Designing a minibinder against a UPF0033 domain protein

The target is a UPF0033 domain-containing protein from Oceanospirillaceae, and the binder is an 87-residue miniprotein.

Target sequence: MTSSLCHHPSPGLYSSPKTHKASVVSVQQEDKILDMTGVACPMPLLKTKLTLKGLDAGQILKVIATDSGSWRDIPKFVGNSSHRLVEQREDAGEYLFWIERGEG

Starting binder: SEVVDFLVEFLRKLAGFKNLEVQLYVDEEGNPYFPVEIKDPKGTIAVAADDYEIVILARGLSDKILERLKRELKEKFGVEVEVDRFD

Predicted complex (target, then binder):
Amino acid sequence: MTSSLCHHPSPGLYSSPKTHKASVVSVQQEDKILDMTGVACPMPLLKTKLTLKGLDAGQILKVIATDSGSWRDIPKFVGNSSHRLVEQREDAGEYLFWIERGEG
Amino acid sequence: SEVVDFLVEFLRKLAGFKNLEVQLYVDEEGNPYFPVEIKDPKGTIAVAADDYEIVILARGLSDKILERLKRELKEKFGVEVEVDRFD
């Protein structure tokens, strides 16, 4: 029932994608994709929080989830954080979120 | 891990989690790693921790218990602690 305290979220998960911040438009450019399809609440939310911590400010995380709780939980988390919800949509039974890493 | 052990004892003693199930994952070397989920019919805690912080999502715990948990984790482990709810 125990696990060791393991690792700082690795900068290597993030290493060197370039953000094209000049793109303001509906064509979302993301720096990382987190695929949580088939994964139950609360893991999509927790993994979203952890993955964002490994990104630099201004970088964009795309989250894909199928758990219906994520539709409410992820935007709620982002709204209470320094991160920004760039886009949220449902497509063919998947919930999609583009989240810009804030400073915090 | 010491964080998971602490959480199990805290939840058993203070939150009344009597039928705890801990879900662990192992890396390629066979070492357990975060995130870890602690489940009980009364609620759930998902936790990840490293040398700098502990991040927790919780369901089925009162605000008073969550604030106490945050305080005790900071005191015990000396790291930043984030505790949030999920539905």

The site is mostly helical. The target's Met43, Leu45, Leu46 and Leu50 form a hydrophobic patch beside a loop bearing Cys41 and Pro42. Its Lys47, Lys49 and Lys53 add positive charge, and Arg72, Asp73 and Lys76 complete the site. The starting binder, our first lead, meets this surface mainly with its strands and C-terminal tail.

Every structure and effect on binding here is a computed estimate, and nothing has been measured. Mutations are always in the binder, and each variant is made from the current lead and compared with it.

1. Tyr33His, Ala49Val, Leu57His and Phe86Lys together seem to diminish predicted affinity. The variant cannot be placed reliably on the target. In the lead, strand residue Leu57 rests against the target's Pro42, Leu45, Leu46 and Lys49, while Phe86 in the tail covers its Cys41 and Pro42. Putting polar side chains at these hydrophobic contacts is a plausible cause, though no mutation is tested alone.

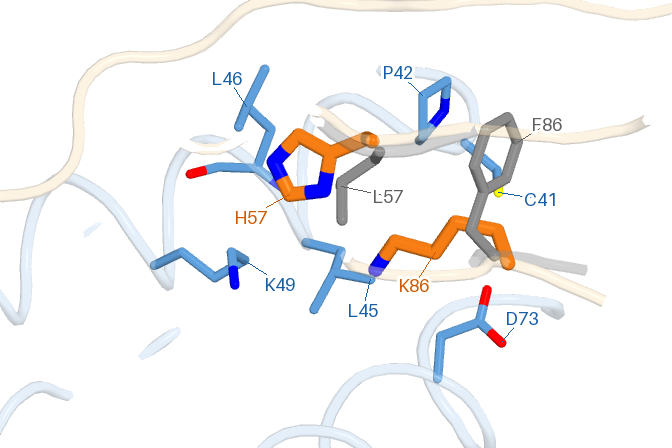
Leu57His and Phe86Lys, overlaid on the lead's pose near target Cys41, Pro42, Leu45, Leu46 and Lys49, with old side chains gray, new ones orange and target residues blue. Here and below, any dashes link polar atoms that lie close in one sampled model; a bond that most other predictions lack is treated as absent in the text.

2. Tyr33Ala with Arg85Lys appears to have no effect on predicted binding. Loop position 33 makes no lasting contact either way, and strand position 85 gives up only a graze of the target's Leu45. The binder settles differently and its Asp87 loses a salt bridge to target Arg72, at little apparent cost. The lead stays.

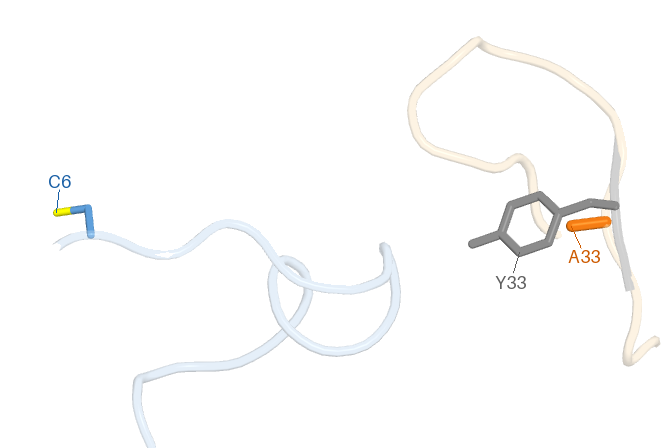
Tyr33Ala, shown with target Cys6.

3. With Val4Leu, Glu37Phe, Arg85Lys and Asp87Asn, the modelled complex seems more loosely bound. No dependable placement emerges. In the lead, strand residue Glu37 lies against target Met43, and Asp87 pairs with target Arg72. Arg85Lys was tolerated in variant 2, so suspicion falls more on the other mutations, which cannot be separated.

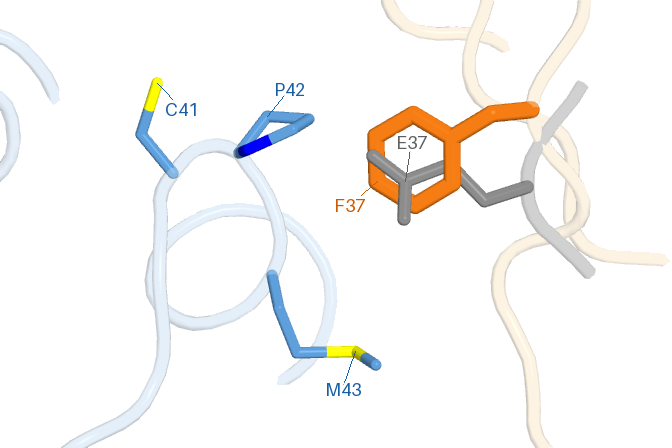
Glu37Phe beside target Cys41, Pro42 and Met43.

4. Arg12Tyr, Leu20Met, Val47Glu and Arg85Met yield a binder predicted to grip the target less firmly. Its position on the target is uncertain. Of the original residues, only Val47 and Arg85 reach the target, brushing its Leu46 and Leu45 respectively. A charged glutamate so near the hydrophobic patch may be unwelcome.

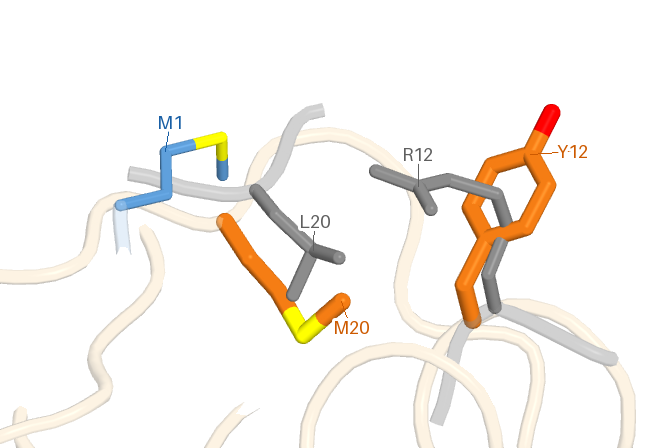
Leu20Met and Arg12Tyr, overlaid on the lead's pose, with target Met1.

5. Asp5Tyr seems to leave predicted affinity intact. This position in the binder's first helix holds no lasting contact as either residue, so the aromatic ring apparently finds nothing useful to do. It is not kept.

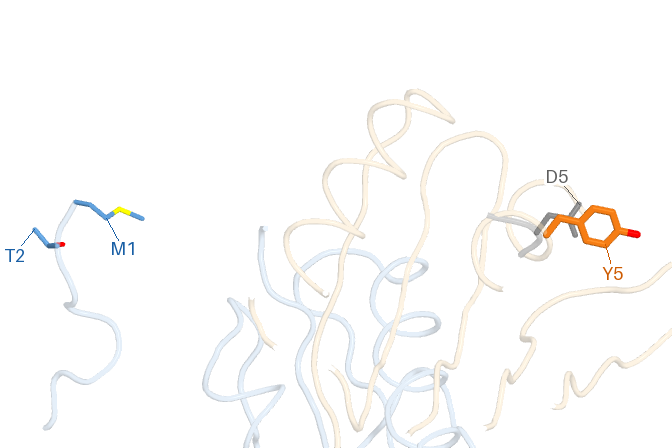
Asp5Tyr, shown with target Met1 and Thr2.

6. Val36Ile appears to make no difference to computed binding. Both strand residues only skim the target's Met43, so the extra carbon adds little. The binder shifts, again giving up the salt bridge from its Asp87 to target Arg72, and the lead is unchanged.

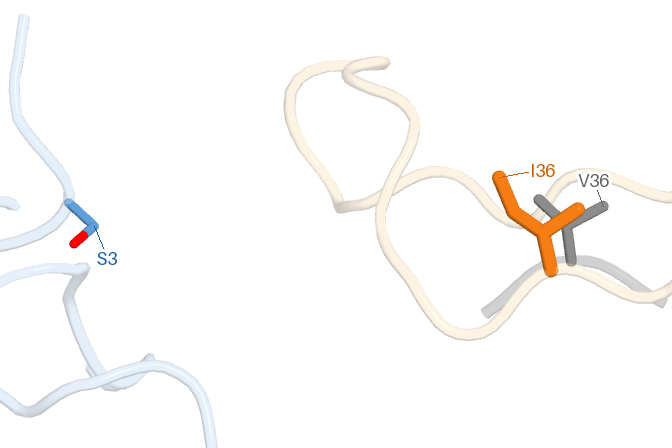
Val36Ile, shown with target Ser3.

7. With Ser1Gly and Val3Ile, the modelled complex seems just as tightly bound. Both lie at the binder's N-terminal end and make no sustained contact before or after, although the binder repositions. Neither is carried forward.

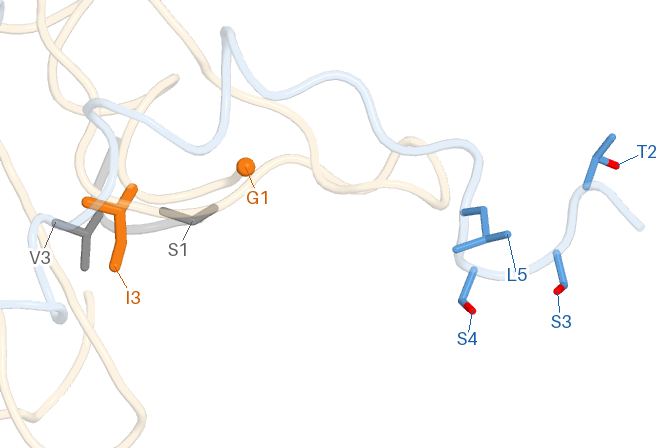
Ser1Gly and Val3Ile near target Thr2, Ser3, Ser4 and Leu5.

8. Ser1Gly alone yields a binder expected to grip just as firmly as the current lead. The binder again moves, with its first residue still free of the target. Taken with variant 7, this suggests that both N-terminal mutations are neutral.

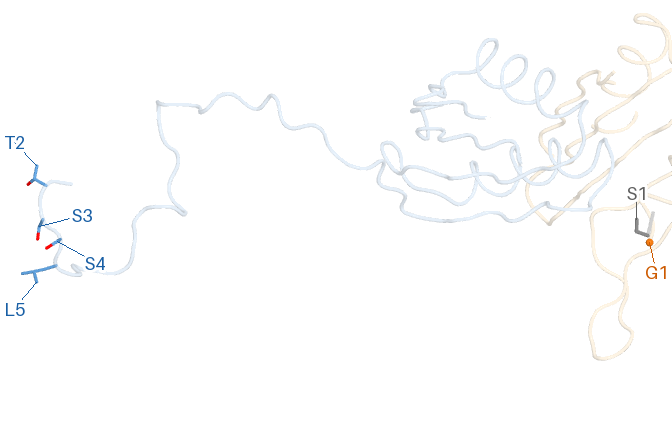
Ser1Gly near target Thr2, Ser3, Ser4 and Leu5.

9. Val22Ile, Phe34Asp, Glu37Pro and Asp87Glu seem to lower predicted affinity. The binding arrangement becomes unreliable. In the lead, Glu37 meets target Met43 and Asp87 meets target Arg72, while Val22 and Phe34 lack stable contacts. Positions 34 and 37 share a strand, and both aspartate and proline are poor strand formers, so the fold itself may suffer.

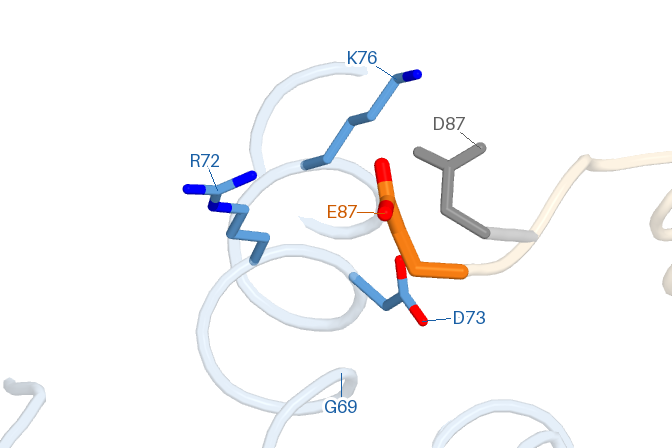
Asp87Glu beside target Gly69, Arg72, Asp73 and Lys76.

10. Asp84Trp appears to impair binding in the model. The lead's Asp84, on the last strand, forms a salt bridge with target Lys49; with tryptophan, no trustworthy complex is found. This mutation alone is responsible, though lost charge and added bulk are both possible reasons.

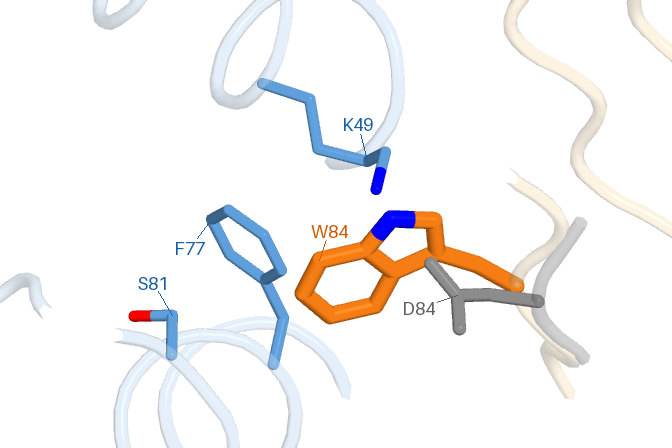
Asp84Trp, overlaid on the lead's pose, with target Lys49, Phe77 and Ser81.

11. With Ser1Ile, Arg12Ile, Ala46Met and Leu57Trp, the predicted complex seems more loosely bound. The model cannot settle on where this binder sits. The lead's Ala46 lightly touches target Pro42, Met43 and Leu46, and its Leu57 already fits against the same patch. Enlarging both strand residues may crowd the interface, although the other mutations could contribute.

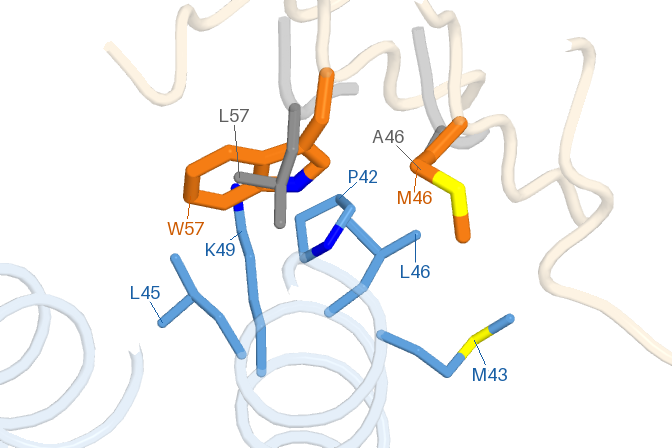
Leu57Trp and Ala46Met against target Pro42, Met43, Leu45, Leu46 and Lys49.

12. Val55Asp and Leu57Met yield a binder predicted to hold on about as firmly as the lead. On the binder's fourth strand, Asp55 keeps valine's contact with target Leu50 and adds salt bridges to target Lys49 and Lys53. Met57 retains target Leu45, Leu46 and Lys49 but leaves Pro42. The binder also shifts, and its Asp87 parts from target Arg72. Gains and losses may cancel, and the lead stays.

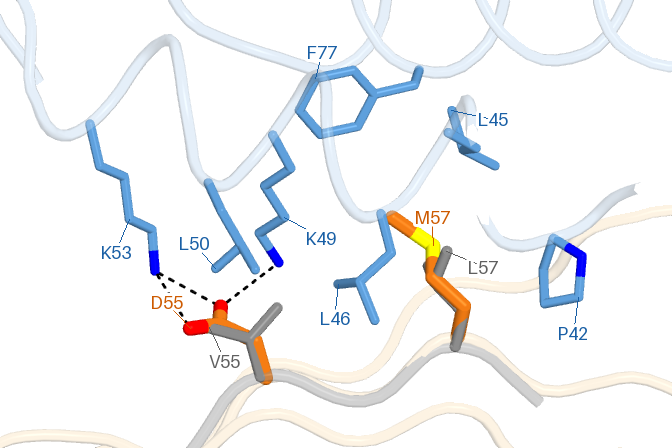
Leu57Met and Val55Asp with target Pro42, Leu45, Leu46, Lys49, Leu50 and Lys53.

13. Tyr25Glu seems to enhance predicted affinity greatly, and this variant becomes the current lead. Neither residue at this loop position makes a persistent contact, and the bridge from binder Asp87 to target Arg72 disappears, so the contacts do not explain the gain. One possibility is longer-range attraction between the new negative charge and the lysine-rich site.

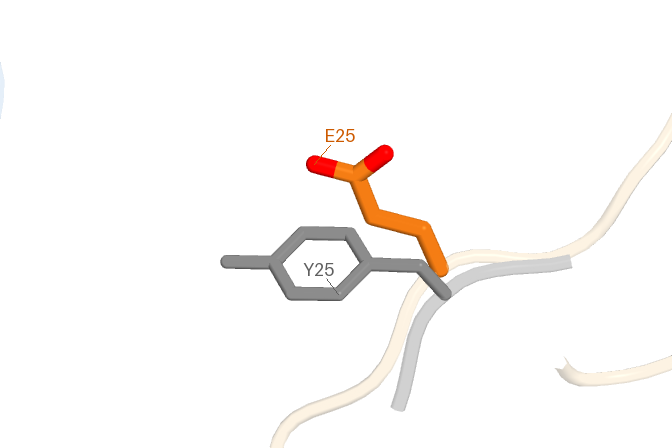
Tyr25Glu, with no target residue near enough to draw.

14. Pro35Met with Ile56Leu appears to improve predicted binding, and both are carried forward. On the second strand, Pro35 lay against target Met43, Leu46 and Lys47; Met35 keeps the latter two and trades Met43 for Leu50. The binder's Tyr33 also gains target Leu50, and its Ala48 gains Leu46. A long, flexible, nonpolar side chain plausibly suits these leucines. Position 56 stays out of contact, but its share of the gain is unknown.

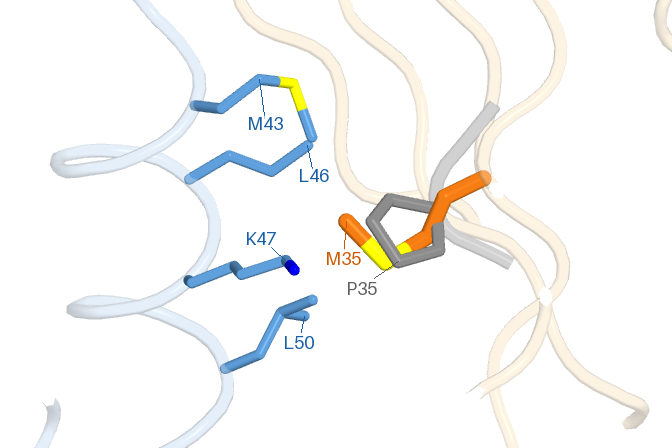
Pro35Met against target Met43, Leu46, Lys47 and Leu50.

15. With Glu2Met, Val47Leu, Lys70Arg and Asp87Gln, the modelled complex seems more tightly bound, and this becomes the current lead. Asp87 placed a negative charge near the target's Asp73. Neutral Gln87 keeps the backbone hydrogen bond to that residue and also leans on target Arg72. Helix positions 2 and 70 remain out of contact, position 47 still grazes target Leu46, and binder Asp84 loses its bridge to target Lys49. Relief of charge repulsion is a reasonable guess, but Asp87Gln is not isolated, and variant 3 lost ground despite a neutral Asn87.

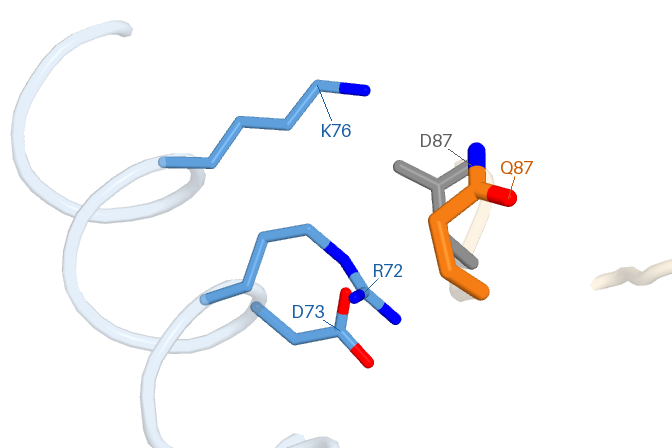
Asp87Gln beside target Arg72, Asp73 and Lys76.

16. Glu25Tyr, Tyr33Asp, Glu37Met and Glu53Ser yield a binder predicted to grip far less firmly. By now the lead's Glu25 forms a salt bridge with target Lys47. Tyr25 rests on target Met43 instead, while Asp33 takes over the bridge and gives up tyrosine's contact with target Leu50. Ser53 still touches target Lys53 but cannot pair with its charge. Met37 sits more fully on target Pro42 and Met43, and binder Met35 slides toward Met43, leaving Leu46 and Leu50. Binder Gln87 loses target Arg72, though Asp84 regains Lys49. Undoing Tyr25Glu probably matters, as may uncovering the leucines.

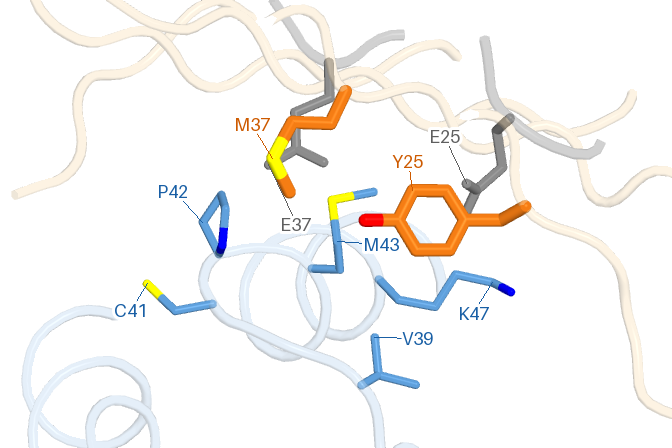
Glu37Met and Glu25Tyr with target Val39, Cys41, Pro42, Met43 and Lys47.

17. Phe34Tyr seems to diminish predicted affinity sharply. Neither ring has a sustained contact with the target, yet neighboring Met35 loses target Leu46 and Leu50, and binder Asp84's restored bridge to target Lys49 does not compensate. The added hydroxyl may disturb the binder's own packing and so displace the strand carrying Met35.

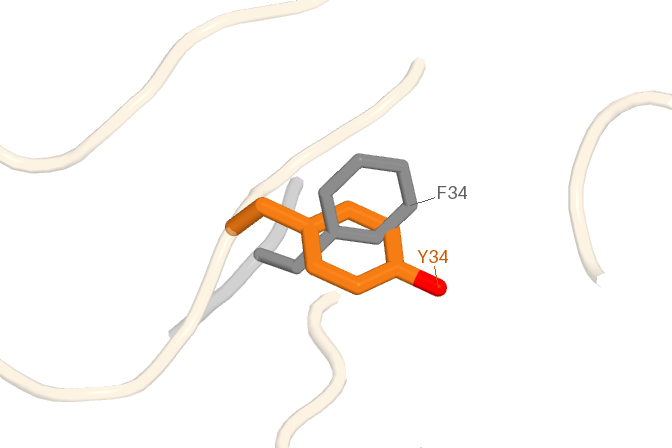
Phe34Tyr, with no target residue near enough to draw.

18. Leu14Ile with Phe17Tyr appears to weaken computed binding, and the lead stays. These residues, in the first helix and the loop after it, make no lasting contact before or after, so the effect is presumably indirect. Binder Asp27 replaces Glu25 as the partner of target Lys47. Binder Tyr33 gains target Met43 and Leu46, while Met35 loses Leu46 and Lys47.

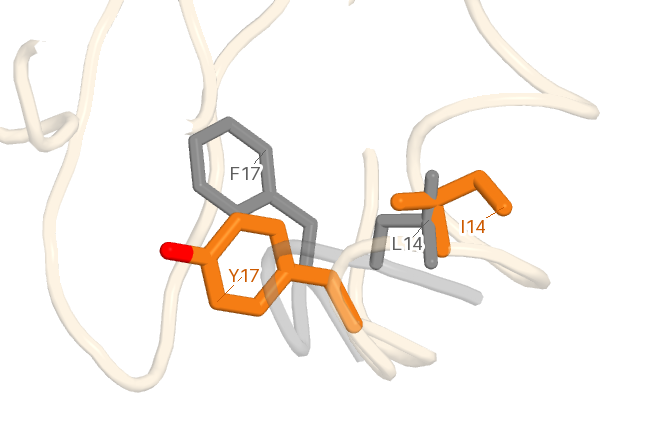
Leu14Ile and Phe17Tyr, with no target residue near enough to draw.

The best design overall is variant 15, carrying Glu2Met, Tyr25Glu, Pro35Met, Val47Leu, Ile56Leu, Lys70Arg and Asp87Gln. It is predicted to bind far better than the starting binder, and its interface is modelled with confidence.

Final binder: SMVVDFLVEFLRKLAGFKNLEVQLEVDEEGNPYFMVEIKDPKGTIALAADDYEIVLLARGLSDKILERLRRELKEKFGVEVEVDRFQ

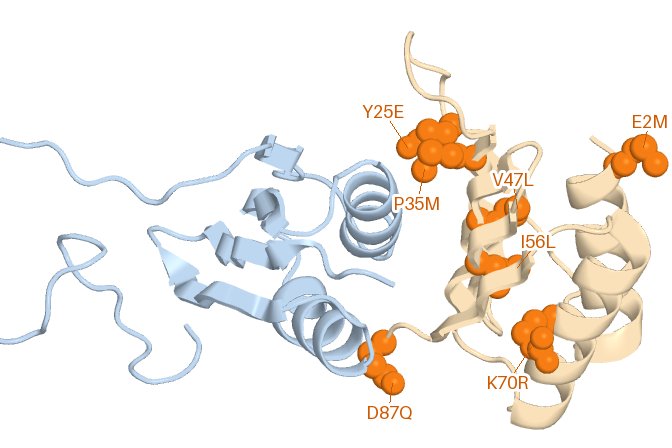
The final complex, with the target pale blue, the binder pale orange and side chains that differ from the start as orange spheres.

The predictions favor a hydrophobic center with acidic residues around it. The binder's Tyr33, Met35, Ala48, Val55 and Leu57 together cover the target's Leu45, Leu46 and Leu50, and its Phe86 covers Cys41 and Pro42. Contact between Met35 and target Leu46 looks especially valuable, since every later variant that loses it binds less well in the model. Position 57 seems to suit leucine or methionine, while position 55, near the target's lysines, can also accept aspartate, at least alongside Met57.

Around this center, the predictions favor glutamate at binder position 25 for target Lys47, at 53 for Lys53, and at 82 for Lys49 and Lys53. Tyr25Glu has the strongest support, as a large gain from a single mutation. Neutral glutamine appears to suit position 87, beside target Arg72 and Asp73. Not every salt bridge counts, since those from binder Asp84 and Asp87 disappear as predicted binding improves.

The predictions argue against tryptophan at 84 and tyrosine at 34 and, less certainly, against crowding positions 46 and 57 or making 57 and 86 polar. They also favor keeping the binder's Phe34, Leu14 and Phe17, which seem to support the interface without touching the target.